The target was a DUF2067 domain-containing protein from Thermoprotei.

Target sequence: MEMMKAKYLVFSFRNSNEAIRFVEYIQRRLRGENVNIAVKGNKVKVILFRGQQDLDILASIVKKEYKDWILSTRKNVNGLYRHSIARLLRSAILETSIPINSIVDILRLKGFEARIREEYVETTADFDQVLKITELFSRNYKKVLELTGYTPMARRVVAIAMTVCEMDVTLLTEKLIKIGVIFLDGNSGRKSLKMSYREAISKIAELCEEHGDKNY

Starting nanobody, numbered sequentially along the chain: QVQLVESGGGLVQPGGSLRLSCAASGSNFSRNLMGWYRQAPGKQRELVAHISSRGYIDYADSVKGRFTISRDNAKNTVYLQMNSLKPEDTAVYYCNEKDVLPPVGGDPYAPPKDSWGQGTQVTVSS

This is the structural model for those sequences.
Amino acid sequence: MEMMKAKYLVFSFRNSNEAIRFVEYIQRRLRGENVNIAVKGNKVKVILFRGQQDLDILASIVKKEYKDWILSTRKNVNGLYRHSIARLLRSAILETSIPINSIVDILRLKGFEARIREEYVETTADFDQVLKITELFSRNYKKVLELTGYTPMARRVVAIAMTVCEMDVTLLTEKLIKIGVIFLDGNSGRKSLKMSYREAISKIAELCEEHGDKNY
Amino acid sequence: QVQLVESGGGLVQPGGSLRLSCAASGSNFSRNLMGWYRQAPGKQRELVAHISSRGYIDYADSVKGRFTISRDNAKNTVYLQMNSLKPEDTAVYYCNEKDVLPPVGGDPYAPPKDSWGQGTQVTVSS
Repeated sequence: MEMMKAKYLVFSFRNSNEAIRFVEYIQRRLRGENVNIAVKGNKVKVILFRGQQDLDILASIVKKEYKDWILSTRKNVNGLYRHSIARLLRSAILETSIPINSIVDILRLKGFEARIREEYVETTADFDQVLKITELFSRNYKKVLELTGYTPMARRVVAIAMTVCEMDVTLLTEKLIKIGVIFLDGNSGRKSLKMSYREAISKIAELCEEHGDKNY
Repeated sequence: QVQLVESGGGLVQPGGSLRLSCAASGSNFSRNLMGWYRQAPGKQRELVAHISSRGYIDYADSVKGRFTISRDNAKNTVYLQMNSLKPEDTAVYYCNEKDVLPPVGGDPYAPPKDSWGQGTQVTVSS
């Protein structure tokens, strides 16, 4: 019989509320594992029980979850969060598979600083804002994927524009045709981009500005 | 050329208030992310607050509840109302403007192009 080993991990937080929020997250992430989790003030102790080889793997996973959670909940001195792409996609209720680069373009169109750095979305938007945008885009993208008569890039641009401008697919497609971003290709019978993807994104910015130029 | 001019800095006692203004020219202000940063001697410049073109606001934890950022797109101006000031708020405050959309044909992975004001001193003396 192999002896059960234990490994102790201690994580510190800014305050007890932050520690409690991490416990709520990590308990769900570790559901079904042989672990004890205790909160004392602003510290969280995680005790892992396994055979030695599995124990080191599980401990590495928990340390990674802690690091990614901290990066996602604490902005740096430039006001940027770093959200793990894997954690984002695992956390979102997705209606369909989505291209992560579309989320970055939507964030930029909504006025956030955003880019992909390694396995992270680095952005001024907090995790909840990115999560909500991701879920909304997923729903809009599914709607467009269920339609016929669009090229793949036209589908992506339409779904992005639906998400940024919060408009129905029919009305939005009509607007995009009217301003020359999308055209009906007479040879294929499909709606296609009339310009590069990057140019189309720039036109979406102008379209939504007409609807949202307000003081705050 | 984008120009950012800060005003409203000064000397104030602890618990006092100041209102900073930043007037922007030569930019597409209503589209851009606006922010206030500060730098105390010997420290790294840090975000104080930013406000997106769509009105999404974020604050540094140290100023939350005491400072309020706002923007007036008609006047191309961003404001920082600073209340309940503390000695640790003493710094040079800089206005920042970011164009968060990469230019067509530019590097989409590059940091956003931004502009900075010359700064305004805020001193909270005990």

All structures and binding effects described here, however plausible, were computed rather than measured.

## L33F/Y109E

The L33F/Y109E variant was predicted to bind far less avidly than the starting design. Binder L33, in CDR1, had only grazed target G111, E113 and T124, while Y109, in CDR3, had formed a backbone hydrogen bond with target R115. The variant could not be placed reliably on the target, so contacts could not explain the loss, and it was dropped.

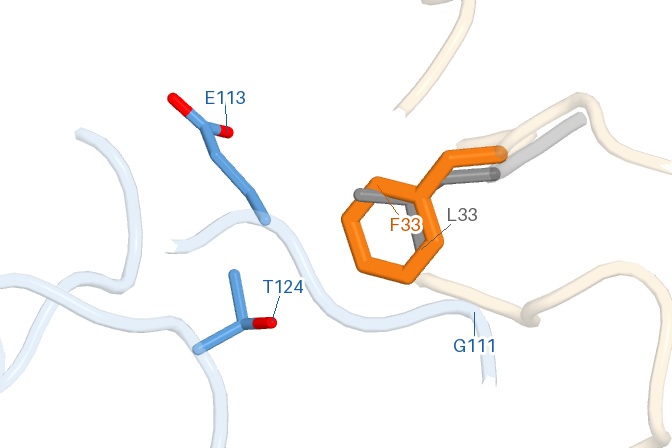
L33F near target G111, E113 and T124, with the old side chain gray, the new one orange and target residues blue. Only one of the repeated predictions is pictured each time, with dashes for its possible hydrogen bonds; the text follows the consensus of the predictions, so the two can differ.

## Y56M/L101E

When Y56M/L101E was introduced into the running best, still the starting design, predicted binding weakened. In CDR2, M56 preserved the tyrosine's contact with target F112 and added G111. In CDR3, L101 had rested against target R108 and L109, but glutamate found no lasting partner. That site may favor nonpolar packing over a complementary charge, although the edits were not separated. Neither was kept.

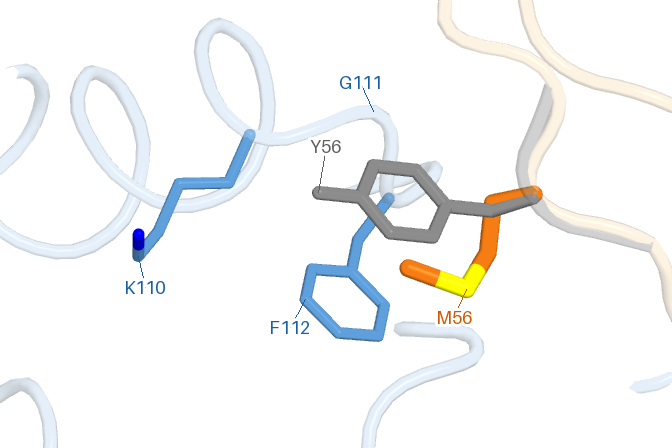
Y56M near target K110, G111 and F112, with the old binder laid onto the new pose.

## S30R/R54M

The binder with S30R/R54M was a stronger predicted hit than the running best. In CDR1, S30 had scarcely reached target D213, whereas arginine formed a salt bridge with it and lay against target G212. In CDR2, methionine removed a positive charge beside target K110 while retaining that contact and adding H211. Either electrostatic change could have helped, and both edits were carried forward.

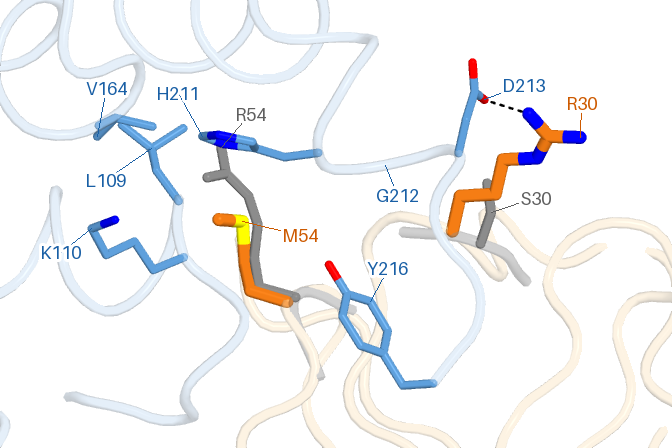
R54M and S30R among target L109, K110, V164, H211, G212, D213 and Y216.

## R30K/A110W

The R30K/A110W variant was expected to bind less avidly than the running best. Binder K30 maintained the salt bridge with target D213 but lost the arginine's packing against G212. In CDR3, A110 had brushed target R115; tryptophan made no stable contact, and neighboring binder P111 also left R115. Lost packing at either site could account for the result, and both edits were discarded.

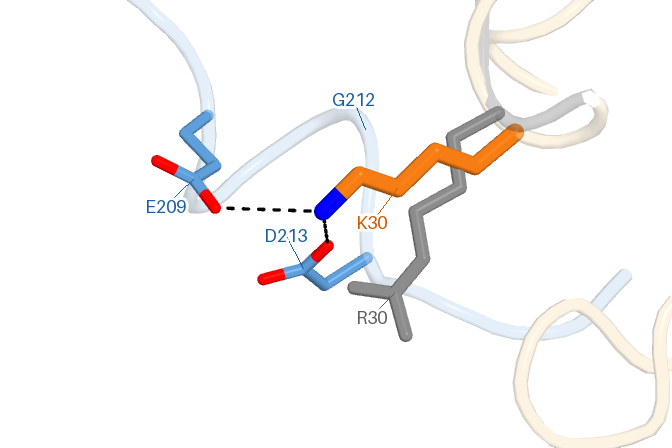
R30K beside target E209, G212 and D213.

## V100P/P103S

Introducing V100P/P103S into the running best weakened modelled binding. Binder V100, in CDR3, had nestled against target R108, G111, F112 and E113, and proline held only R108 and G111. Binder position 103 remained at the fringe of target R198. The shrunken footprint at position 100 was the more evident explanation, though either edit could have reshaped the loop. The pair was not retained.

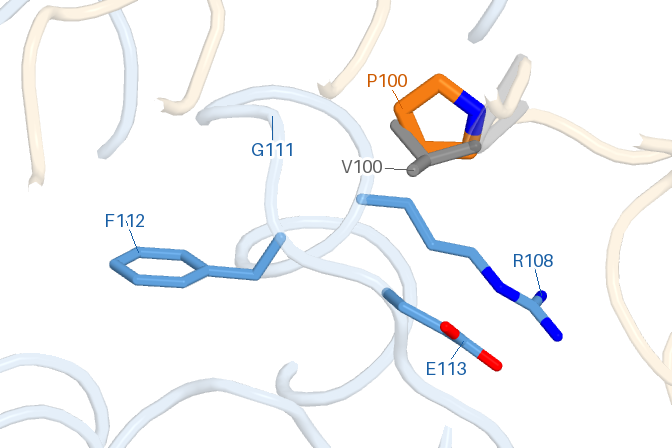
V100P against target R108, G111, F112 and E113.

## S52R/P108V

The binder with S52R/P108V was a far weaker predicted hit than the running best. S52, in CDR2, had sat against target G111, and P108, in CDR3, had made a backbone hydrogen bond to target R108. No dependable binding pose emerged. Arginine might have crowded a tight, positively charged site, or losing proline might have loosened CDR3, but no contacts were available to decide. Both edits were abandoned.

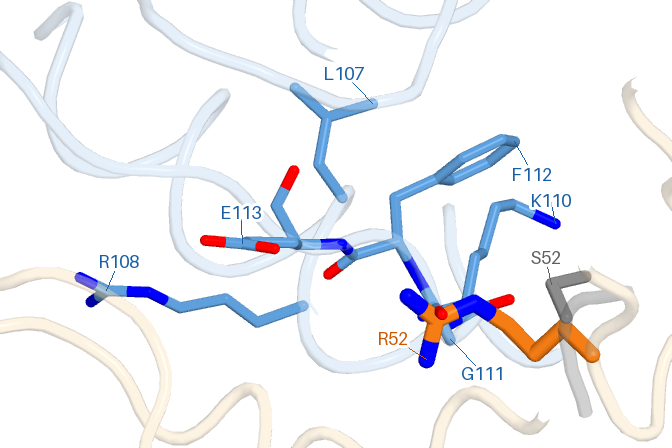
S52R near target L107, R108 and K110 to E113, with the variant laid onto the earlier design's pose.

## M54R/P102A

The M54R/P102A variant was predicted to bind more avidly than the running best, and replaced it. Restoring binder R54 gave up target H211 and brought back the like charge beside K110, so relieving that repulsion was evidently not essential. Binder P102 had leaned on target R108 and R198, whereas alanine formed a backbone hydrogen bond with R198. Binder P103 gained packing and a backbone hydrogen bond with target R108, suggesting that CDR3 had settled differently with one proline fewer.

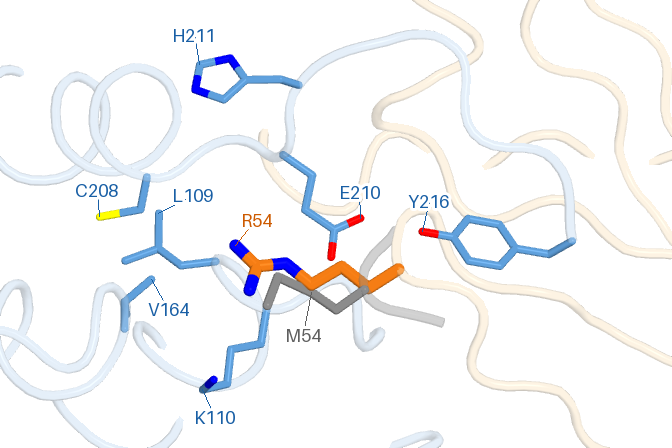
M54R among target L109, K110, V164, C208, E210, H211 and Y216.

## P103G/D114T

When P103G/D114T was introduced into the running best, predicted binding improved, and both edits were kept. Binder G103 gave up the proline's packing on target R108 but preserved the backbone hydrogen bond. Binder position 114, late in CDR3, had no persistent target contact before or after. However, binder K98 gained a salt bridge with target E113. Removing the aspartate may have freed that lysine, or removing proline may have relaxed the loop.

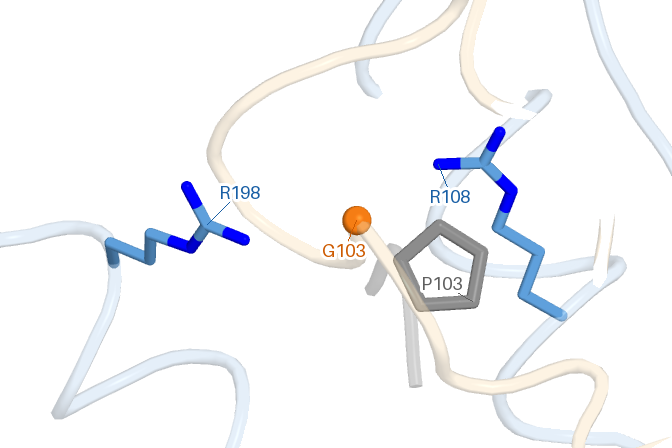
P103G near target R108 and R198.

## S53Y/A102L

The binder with S53Y/A102L was a weaker predicted hit than the running best and was set aside. Both larger side chains found partners. In CDR2, Y53 hydrogen-bonded to the backbone of target L109 and met G111, where serine had hardly touched the surface, and binder L102 reached target S202. Yet binder G103 lost its bond to target R108, and binder V104 left target D105 and L109. The new contacts apparently came at the expense of CDR3's fit.

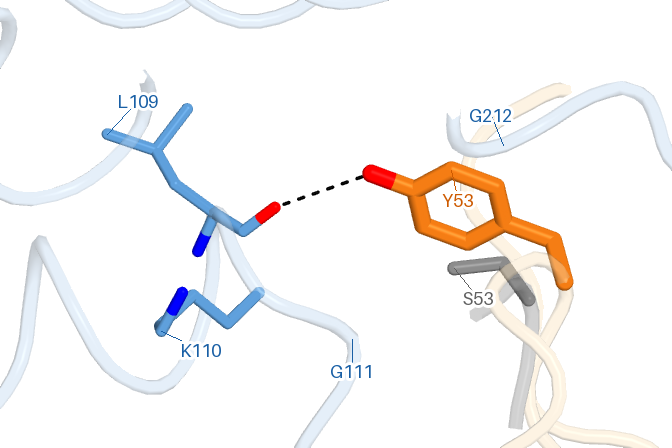
S53Y near target L109, K110, G111 and G212.

## Y56F/G106A

The Y56F/G106A variant was expected to bind about as well as the running best, which stayed in place. Binder F56 still lay against target F112 and also reached Q129, suggesting that the tyrosine hydroxyl was dispensable. In CDR3, A106 firmed up the glycine's marginal contact with target R198, while binder V104 lost target S202.

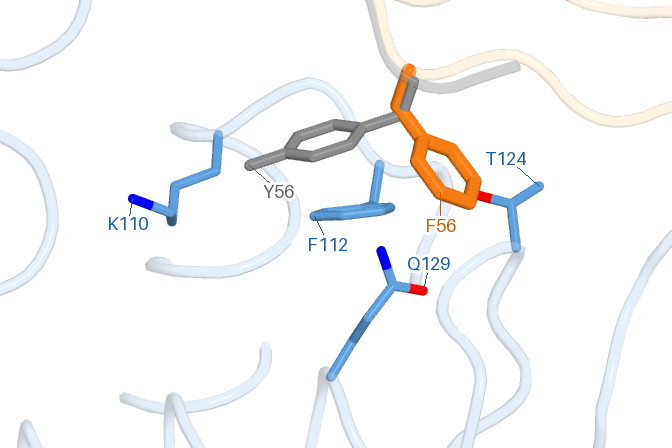
Y56F near target K110, F112, T124 and Q129.

## G55S/V104F

Adding G55S/V104F to the running best weakened computed binding, and neither edit was adopted. Binder V104 had fitted among target D105, R108, L109 and S202, but phenylalanine held none of them, perhaps because its ring was too large. In CDR2, S55 lost the glycine's faint contact with target Y216. Binder I51 and framework R71 also lost their packing and backbone hydrogen bonding, respectively, with that tyrosine, so either site could have contributed.

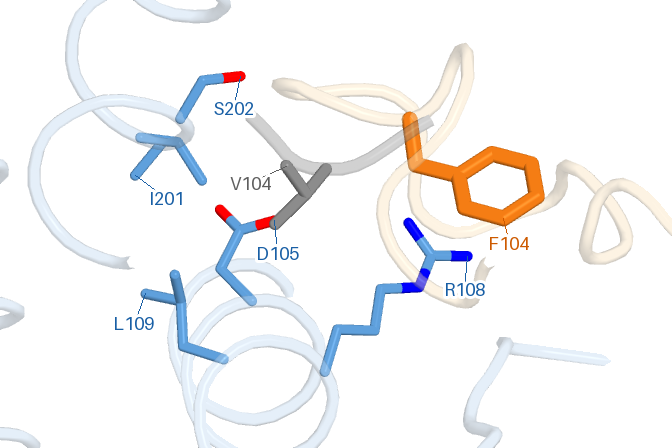
V104F near target D105, R108, L109, I201 and S202.

## Y56W/G103F

The binder with Y56W/G103F was a comparable predicted hit to the running best and did not displace it. Binder W56 stayed against target F112, as the other aromatics had. Binder F103 retained the backbone hydrogen bond to target R108, although binder P108 lost its own. Position 103 thus seemed to work through its main chain, without needing glycine's small size.

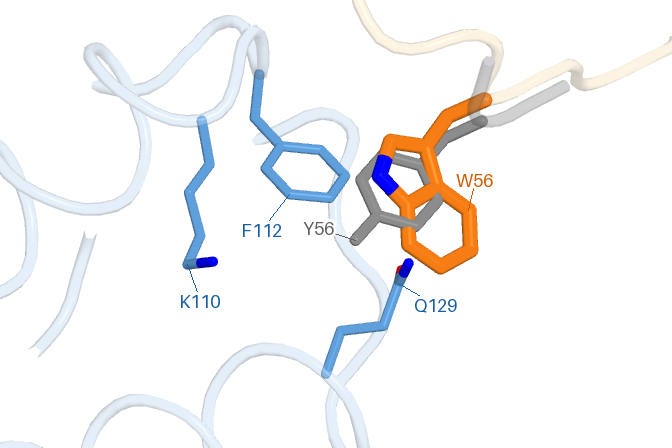
Y56W near target K110, F112 and Q129.

## R31K/G55N

The R31K/G55N variant was predicted to bind about as well as the running best, and was not taken forward. In CDR1, K31 reproduced the arginine's salt bridge with target E209, so either cation appeared adequate. Binder N55 made no lasting contact, and binder I51 again left target Y216. Because that loss was tolerated here, V104F or the broken R71 bond became the likelier explanation for G55S/V104F.

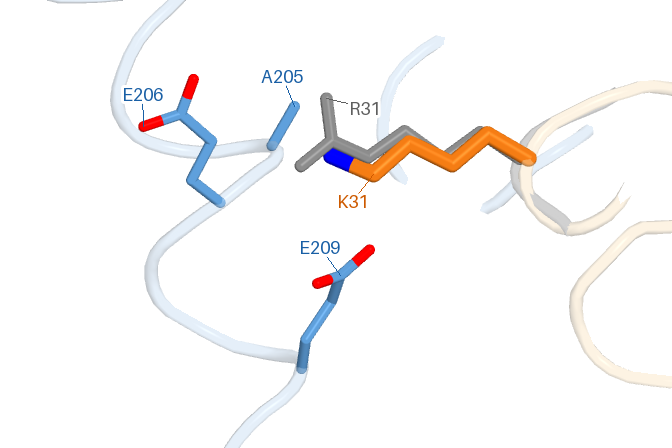
R31K beside target A205, E206 and E209.

## Y109E/A110M

When Y109E/A110M was introduced into the running best, modelled binding was essentially unchanged, and the edits were not kept. Binder E109 rested on target I116 as tyrosine had, and binder M110 preserved the alanine's backbone hydrogen bond to target R108. This tolerance cast suspicion on L33F in the first variant, although the surrounding CDR3 had since changed.

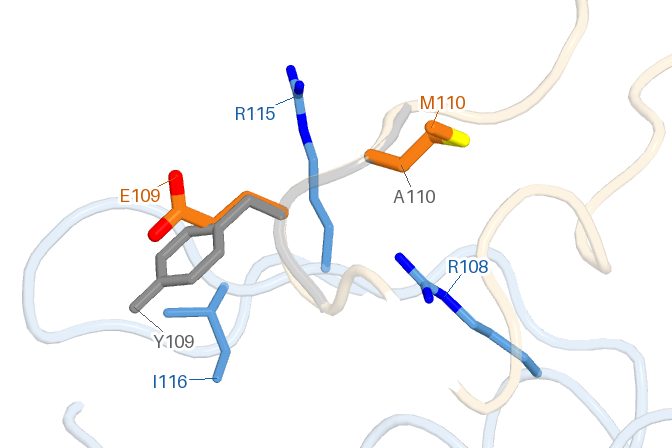
Y109E and A110M near target R108, R115 and I116.

## V100W/G106Q

The binder with V100W/G106Q was a far weaker predicted hit than the running best and was dropped. Binder W100 left the valine's seat on target G111 and F112, keeping E113 and spreading over R108, A114 and R115. Binder Q106 gained a hydrogen bond to target R198, but binder V104 lost target D105 and binder P112 lost target E113. Tryptophan probably displaced the loop, though glutamine's share was not isolated.

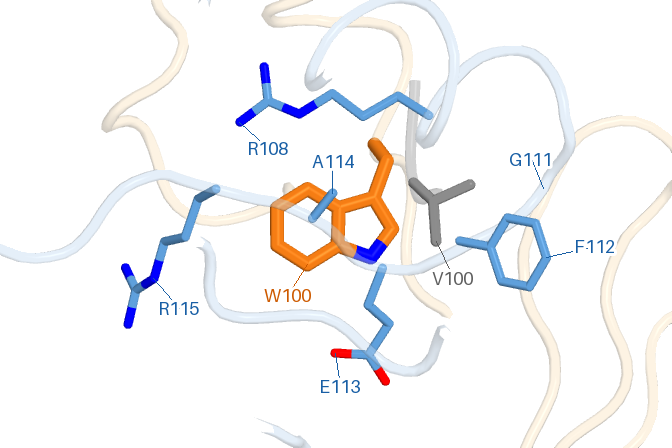
V100W against target R108 and G111 to R115.

## What the predictions favored

The overall best design carried S30R/P102A/P103G/D114T and was predicted to bind far better than the start, with a confidently modelled interface.

Final sequence: QVQLVESGGGLVQPGGSLRLSCAASGSNFRRNLMGWYRQAPGKQRELVAHISSRGYIDYADSVKGRFTISRDNAKNTVYLQMNSLKPEDTAVYYCNEKDVLAGVGGDPYAPPKTSWGQGTQVTVSS

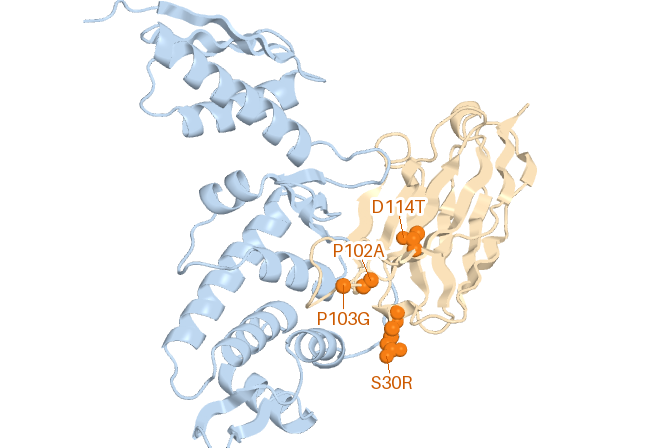
The final complex, with the target pale blue, the binder pale orange and side chains that differ from the start as orange spheres.

The predictions favored compact nonpolar side chains in CDR3: V100 on target G111 to E113, L101 on target R108 and L109, and V104 among target D105, R108, L109 and S202. Target R108 was a hub for hydrogen bonds from the binder backbone at positions 103, 107, 108 and 110, and the best designs lacked proline at binder positions 102 and 103.

Around this core, they favored positive side chains at binder positions 30 and 31 near target E209 and D213, K98 opposite target E113, and an aromatic at binder position 56 against target F112. Binder D58 paired with target K75, while framework L47 and R71 made main-chain bonds to target V77 and Y216, though these positions were never varied.

Subject to the caveat that edits came in pairs, the predictions argued against bulky rings at binder positions 100 and 104, proline at 100, an acid at 101, and enlargement at 33, 52 or 53. New contacts were seldom favored when they disturbed the existing fit of CDR3.